# A nanobody against holo-[acyl-carrier-protein] synthase

The target, holo-[acyl-carrier-protein] synthase from Treponema pallidum subsp. pallidum: MIIGVGIDIVEIERFVSWTHNVRLLRRFFHQEEIVDFFKNHMRAQFLATRFAAKEAFGKALGTGLRNMELRNIRVCQNGWGKPRLEVYGAAQAMLAATGGTHIQVSLTHEREVASAIVIIEGEPL

The starting nanobody (VHH): QVQLQESGGGLVQPGGSLRLSCAASGLISKNNLMSWYRQAPGKERELVATTASDGIVIQYADSVKGRFTISRDNAKNTVSLQMNSLKPEDTAVYYCNLDQSNNNGVVEYWGQGTQVTVSS

In silico complex, binder last:
């Protein structure tokens, strides 16, 4: 059962200055996302899509990202390159509070924008 | 639990060199970030250098580029900072930092610090 759906779009330009700023990276990204970012040649769109996914997760919850550290919302990929979301700490607690058990995510970008959709699945409480 | 132990600090003349070392013990994740920070008296703690677990150097502070080199030995869970051409403004307590995740989320660990003093 779908508990919530969230979508977000961001300008990639916003993240160009972030690509060389470890303080901003560590504020908003899981350390595994930071490692993957560097392996992905430090591309700004990599940061933008992951940021959009975190925002979309907050929208799918219906609460936004209040009382959450964005570092605890991680975009990762399987061996086929399909993205998935893992959540930890307060983000995991909030997911469980909605009855959510599974998270679906899709990412895309074009020249100037990045977008993400998040679907939370589970049993409403 | 993770513990970090810095070593290699001391008193050195301007233009001299020191090598700091930080050994991490406990449950260390495969993918992590290790960093050196420093804090001079009356100033805020600032980033000096960061490296990833695969050895990629992520960043040096502008004030240390070309003089300091960060490296790590993952077999020993050790990060080092080679500091050359030391200046009085490099005087600070140097802290090791480990940034990793577990099932409860992202967690940072800090060492106790090691004093570096550059003075003639």

The site is largely helical, with flanking loops. Target Arg26 forms salt bridges with binder Asp99 and Glu108 and hydrogen bonds with binder Tyr37 and Asn97. The nanobody's CDR3 loop also reaches target His30, Gln31, Arg71 and Asn72. CDR1 lies against target Arg26, Gln31 and Glu32, while CDR2 meets target His20, Val22 and Phe38.

All structures and effects on binding here are computed, not measured. Each candidate is compared with its parent, the best design so far. Numbering is sequential along each chain and follows no antibody scheme. Target residues are marked as such, and all others belong to the binder.

## 1. S101Y + N103D

Ser101 in CDR3 hydrogen-bonds to target His30 and Gln31 and rests against that histidine, while Asn103 grazes target Tyr88 and Gln92. With tyrosine and aspartate in their places, predicted affinity decreases sharply. No reliable binding pose emerges. The aromatic ring may be too large for the serine's space, though the added charge could also be responsible.

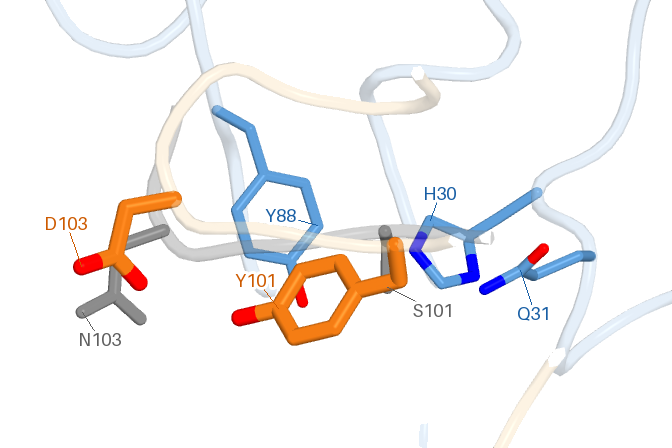
S101Y + N103D beside target His30, Gln31 and Tyr88, with old side chains in gray, new ones in orange and target residues in blue. Throughout, dashed lines are the polar contacts of just the one model drawn; the description keeps to bonds found in a majority of the models.

## 2. N104L

Leucine replaces Asn104, which only brushes target Tyr88 and Gly89. The predicted effect is neutral, and the starting design remains the parent. Leucine makes the same glancing contacts, so it probably buries too little nonpolar surface to matter.

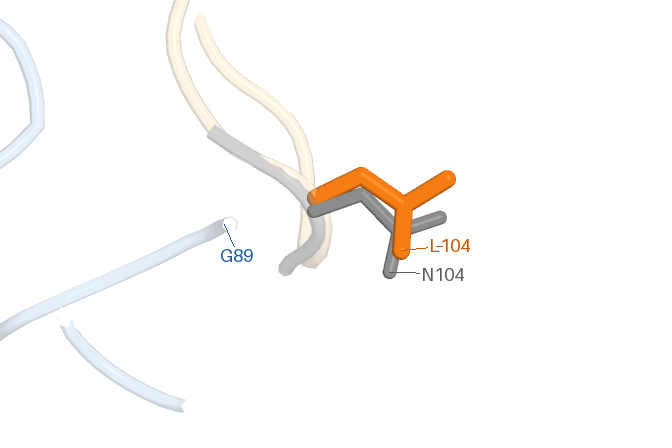
N104L near target Gly89.

## 3. N102I + G105Y

Asn102 lies at the edge of target Tyr88, and Gly105 skims target Asn72, Tyr88 and Gly89. The candidate carrying isoleucine and tyrosine comes out behind in the prediction.

Ile102 finds no lasting partner, but Tyr105 settles against target Asn72 and Tyr88. Hydrogen bonds also appear from Asn31 to target Gln31 and from Asn104 to target His30 and Arg74. These gains do not explain the loss, which may reflect strain in the loop.

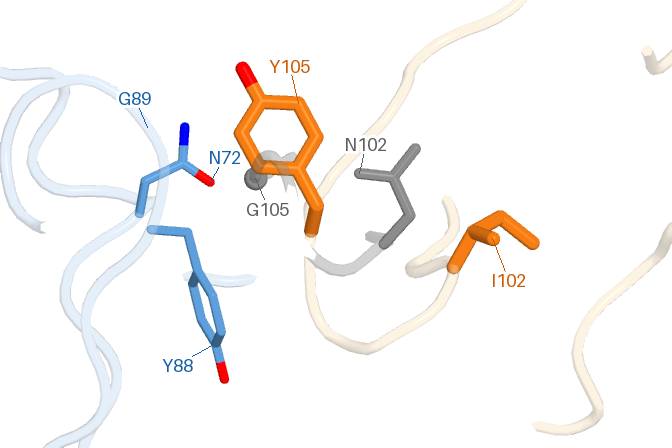
N102I + G105Y with target Asn72, Tyr88 and Gly89.

## 4. S53T + I56L

Two conservative mutations alter CDR2, where neither Ser53 nor Ile56 has a steady hold on the target. Predicted affinity increases, and both are carried forward. Thr53 still has no stable contact, whereas Leu56 lies against target Lys39. Leucine branches farther from the backbone than isoleucine and may reach the lysine's hydrocarbon stem more easily, although neither mutation is tested alone.

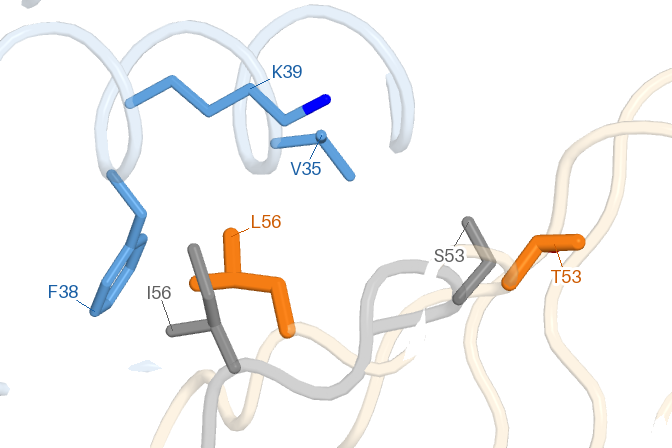
S53T + I56L with target Val35, Phe38 and Lys39.

## 5. D54S + N104Y

In the new parent, Asp54 of CDR2 forms a salt bridge with target Lys39, and Asn104 remains at the margin of target Tyr88 and Gly89. The double mutant is inferior by the score.

Ser54 loses the bridge, and Tyr104 stays peripheral. Ser101 also lets go of target His30, while Asn31 and Val106 gain contacts with target Gln31. The missing charge pair is a plausible cause, since position 104 tolerates leucine, but tyrosine may carry its own cost.

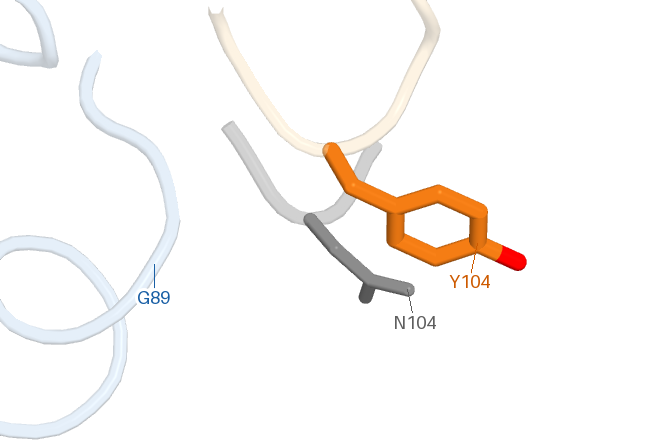
The N104Y mutation beside target Gly89.

## 6. L56P + S101T

Leu56 leans on target Lys39, and Ser101 both touches and hydrogen-bonds to target His30. The predicted effect of changing them to proline and threonine is negative.

Thr101 hydrogen-bonds to target His30 and Gln31 and presses against target His30 and Tyr88. Pro56, however, merely grazes target Phe38, and the bridge from Asp54 to target Lys39 disappears. Proline may reshape CDR2, losing more at the lysine than threonine adds elsewhere.

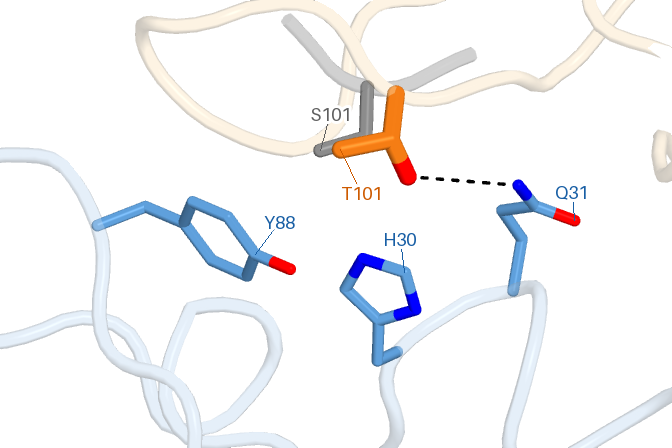
The S101T mutation with target His30, Gln31 and Tyr88.

## 7. Q100T

Gln100 in CDR3 makes only faint contact with target Gln31. With threonine here, the candidate comes out ahead in the prediction and becomes the parent.

Thr100 itself is no more engaged. Instead, Ser101 and the backbone of Asn31 gain hydrogen bonds to target Gln31, and Ser101 leaves target His30. The benefit is probably indirect: a β-branched residue restricts the backbone and may favor a loop shape that suits the site.

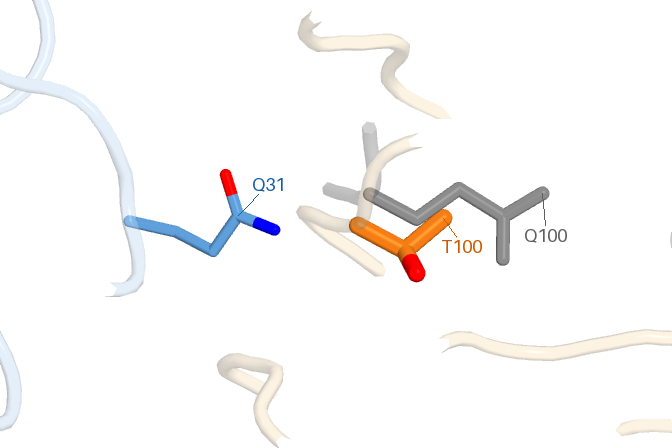
Q100T next to target Gln31.

## 8. D99Y

Tyrosine takes the place of Asp99, which sits against target Arg26 and forms salt bridges with target Arg26 and Arg71. Predicted affinity decreases steeply, and the nanobody can no longer be placed with confidence. A compact carboxylate suits two neighboring positive charges, whereas a bulky neutral ring presumably crowds them and leaves them uncompensated.

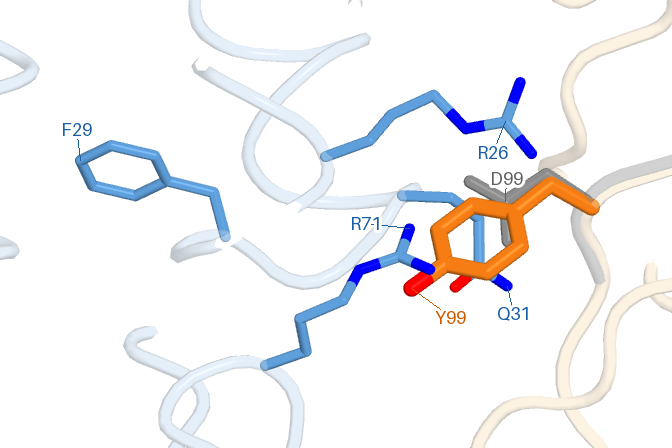
D99Y laid onto the parent's pose, with target Arg26, Phe29, Gln31 and Arg71.

## 9. N104D + G105P

Asn104 and Gly105 both lightly touch target Asn72 and Tyr88, and Asn104 also reaches target Gly89. With aspartate and proline, the candidate is far inferior by the score. Its pose is too uncertain to assign contacts. Proline forbids many backbone angles open to glycine and may distort the loop, though its effect cannot be separated from that of the new charge.

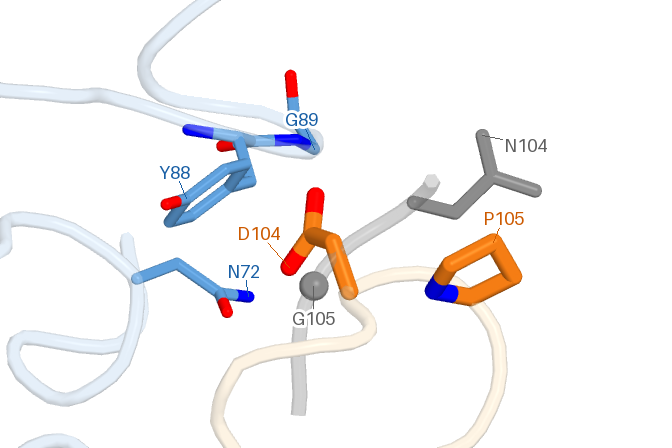
N104D + G105P superimposed on the parent's pose, near target Asn72, Tyr88 and Gly89.

## 10. V106A

Val106 in CDR3 nestles against target His30 and Arg71, and its backbone hydrogen-bonds to target Asn72. Trimming it to alanine has a negative predicted effect. Ala106 keeps the backbone bond and the arginine contact but no longer reaches the histidine. That lost packing seems to outweigh a hydrogen bond gained between Asn31 and target Glu32.

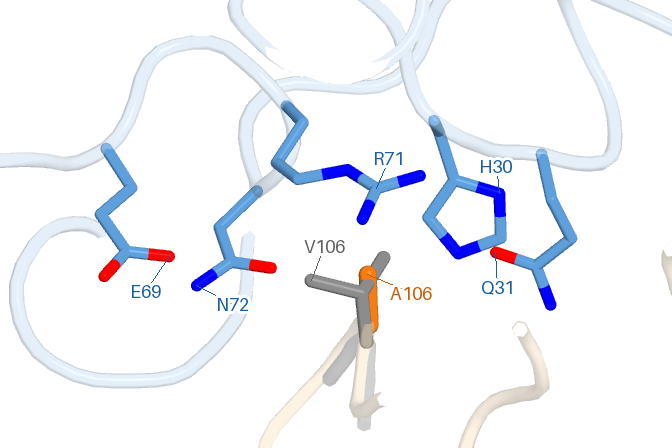
V106A among target His30, Arg71 and Asn72.

## 11. D99Q + V106Y

This candidate changes both Asp99, the charge partner of target Arg26 and Arg71, and Val106, which meets target His30, Arg71 and Asn72. It comes out far behind in the prediction, with no dependable pose. Glutamine can hydrogen-bond but has no charge, and tyrosine needs much more room than valine. Either change could account for the result.

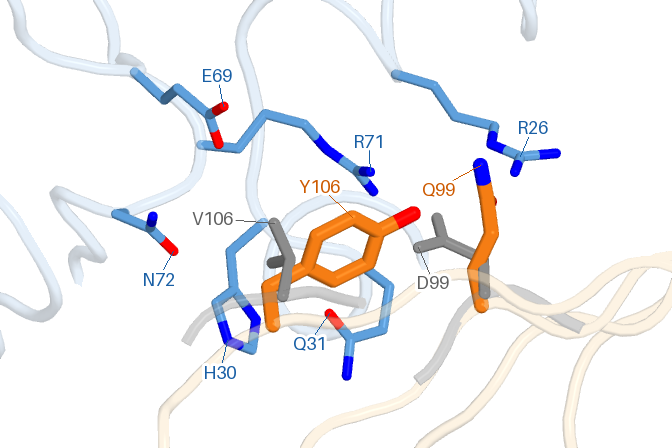
D99Q + V106Y overlaid on the parent's pose, with target Arg26, His30, Arg71 and Asn72.

## 12. E108L

Glu108, near the end of CDR3, supplies another salt bridge to target Arg26. On its replacement by leucine, predicted affinity is essentially unchanged, and the parent is retained. Leu108 only skirts target Arg26 and Arg71, while framework Leu47 gains contact with target Val22. This bridge appears dispensable, perhaps because Asp99 still balances the arginine.

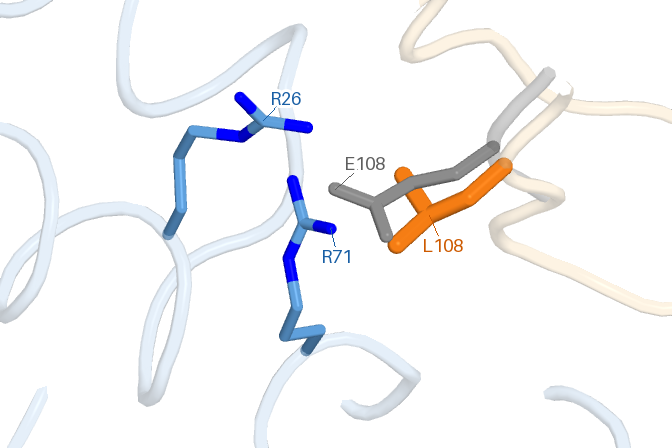
E108L beside target Arg26 and Arg71.

## 13. V106L

Leucine lengthens the side chain of Val106, which fits against target His30 and Arg71. The predicted effect is strongly negative, and no trustworthy model of the complex results. Both residues are hydrophobic, so shape is the likely difficulty: the extra carbon and shifted branch may keep CDR3 from seating.

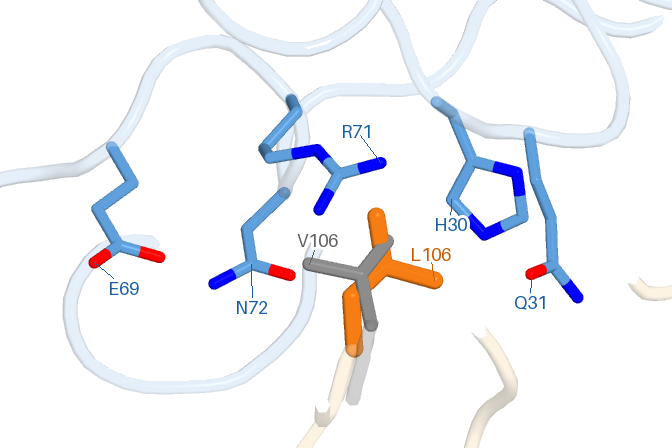
V106L with target His30, Arg71 and Asn72.

## 14. V106N

Asparagine puts a polar group of roughly similar size where Val106 meets target His30 and Arg71. By the score, this candidate is greatly inferior. Asn106 retains both contacts and the backbone bond to target Asn72, and Leu47 gains contact with target Val22, so the contacts alone give no explanation. An amide may pay to shed its water here without finding adequate hydrogen bonds in return.

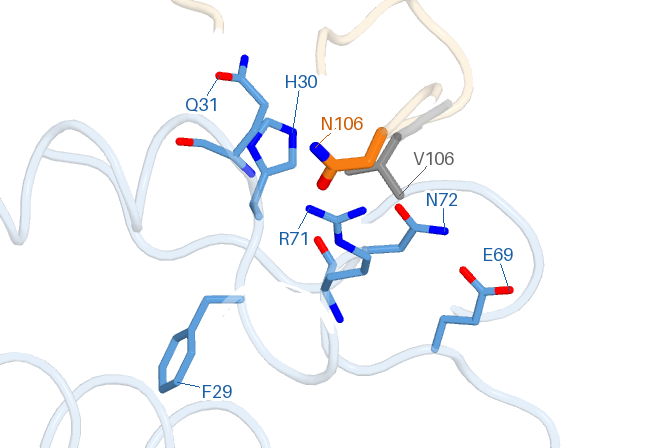
V106N shown with target Phe29, His30, Arg71 and Asn72.

## 15. T100P

Thr100, in marginal contact with target Gln31, becomes proline. Predicted affinity decreases greatly, and the binding geometry is left unresolved. Proline removes the backbone NH and constrains the chain directly beside Asp99. The result fits the idea that position 100 acts through loop conformation.

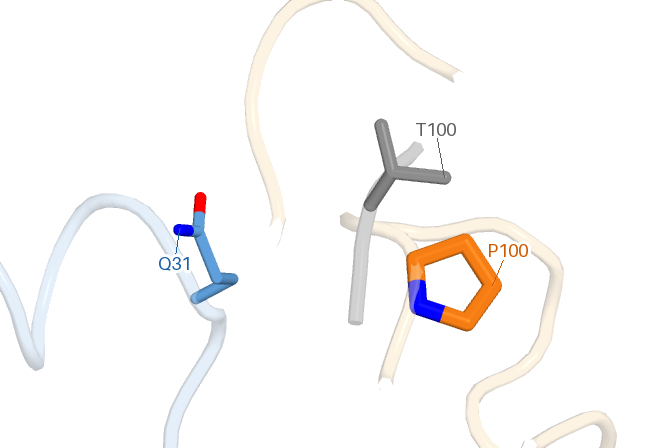
T100P near target Gln31.

## 16. N97K

Lysine replaces Asn97, which hydrogen-bonds to target Arg26 from the base of CDR3. The candidate comes out a long way behind in the prediction.

Lys97 brings a positive charge close to that arginine, which loses its packing with Asp99 and its bridge to Glu108 but gains a hydrogen bond with Ser35. Glu108 turns to target Arg71, and Asn31 loses its backbone bond to target Gln31. Repulsion between like charges probably drives the rearrangement.

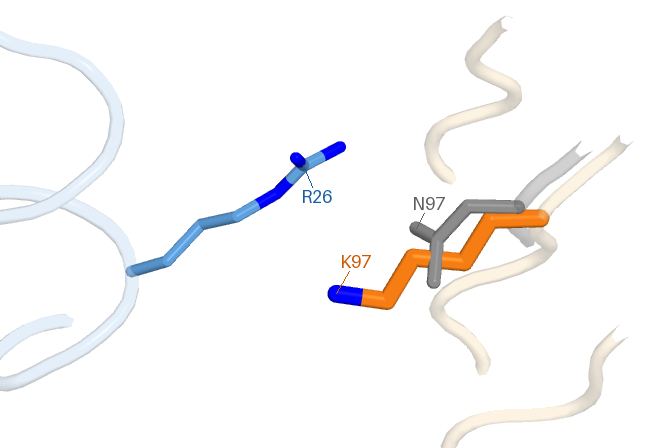
N97K next to target Arg26.

## 17. I58L

Ile58 in CDR2 rests on target Phe38. The candidate with its isomer, leucine, is superior by the score and becomes the parent.

Leu58 keeps the aromatic contact. Elsewhere, Thr50 meets target Val22, and the backbone of framework Arg45 hydrogen-bonds to target Arg23. At target Gln31, a backbone bond from Thr100 replaces the bonds from Asn31 and Ser101. The altered branching may let the whole nanobody settle more favorably.

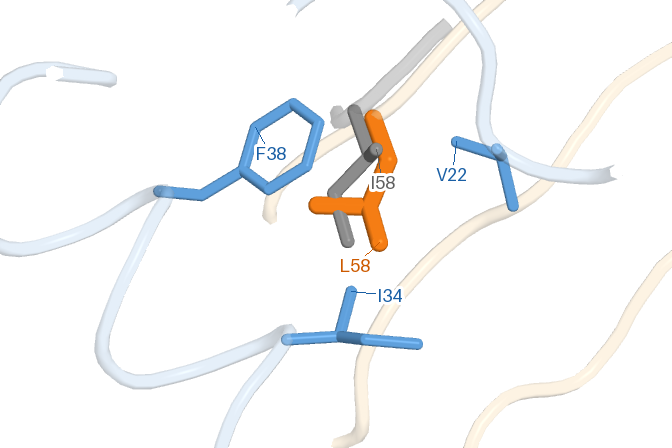
I58L with target Val22, Ile34 and Phe38.

## 18. N103K + G105P

Asn103 has no persistent target contact, and Gly105 brushes target Asn72 and Tyr88. Introducing lysine and proline has a large negative predicted effect.

Lys103 remains unengaged, while Pro105 presses on target Gly89 and a hydrogen bond between the backbones of Asn104 and target Gly89 is lost. Target Gln31 trades its bond with Thr100 for bonds with Asn31 and Ser101. Distortion by proline would fit both this result and candidate 9, but neither isolates it.

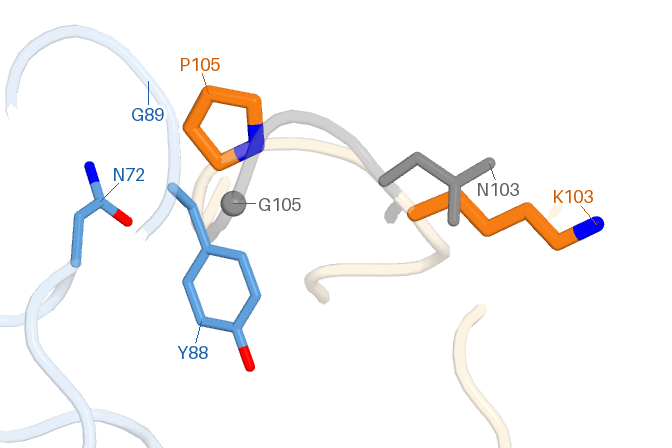
N103K + G105P beside target Asn72, Tyr88 and Gly89.

## The resulting design

The best design is candidate 17, which carries S53T + I56L + I58L + Q100T. It comes out far ahead of the start in the prediction, and its interface is modelled with confidence.

Its sequence: QVQLQESGGGLVQPGGSLRLSCAASGLISKNNLMSWYRQAPGKERELVATTATDGLVLQYADSVKGRFTISRDNAKNTVSLQMNSLKPEDTAVYYCNLDTSNNNGVVEYWGQGTQVTVSS

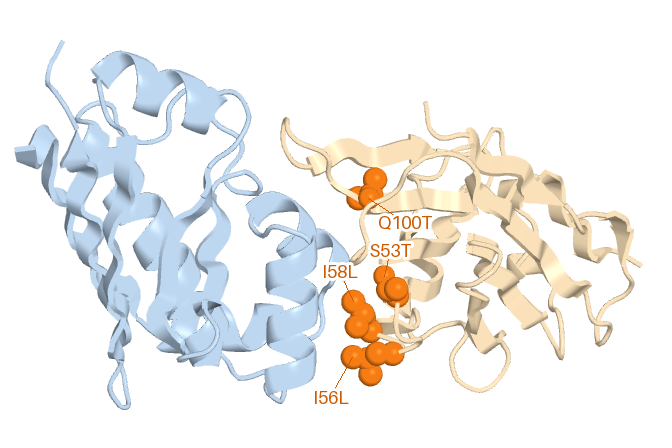
The whole final complex, with the target in pale blue, the binder in pale orange and the side chains that differ from the start as orange spheres.

## What this target wants from a binder

The predictions favor an acidic and polar setting for target Arg26 and Arg71. Asp99 bridges both, while Asn97 and Tyr37 hydrogen-bond to target Arg26. A bulky neutral residue at 99 or a positive charge at 97 is strongly disfavored, whereas the charge at 108 can be spared.

Against target His30 and Arg71, position 106 is best served by a compact, branched, nonpolar side chain: valine is preferred to the smaller alanine, the longer leucine and the polar asparagine. In CDR2, the models favor leucine at 58 against target Phe38. They also support Asp54 and Leu56 beside target Lys39, though that evidence comes from paired mutations. Leu33, Leu47, Thr50 and Gln59 add packing around target Val22 and Arg26, but no alternatives are tested there.

Within CDR3, the predictions favor threonine at 100 and suggest keeping glycine at 105. Every candidate that introduces proline falls behind, as do some that add contacts. The predicted gains come from modest changes in side-chain shape that leave the network around the target's arginines intact.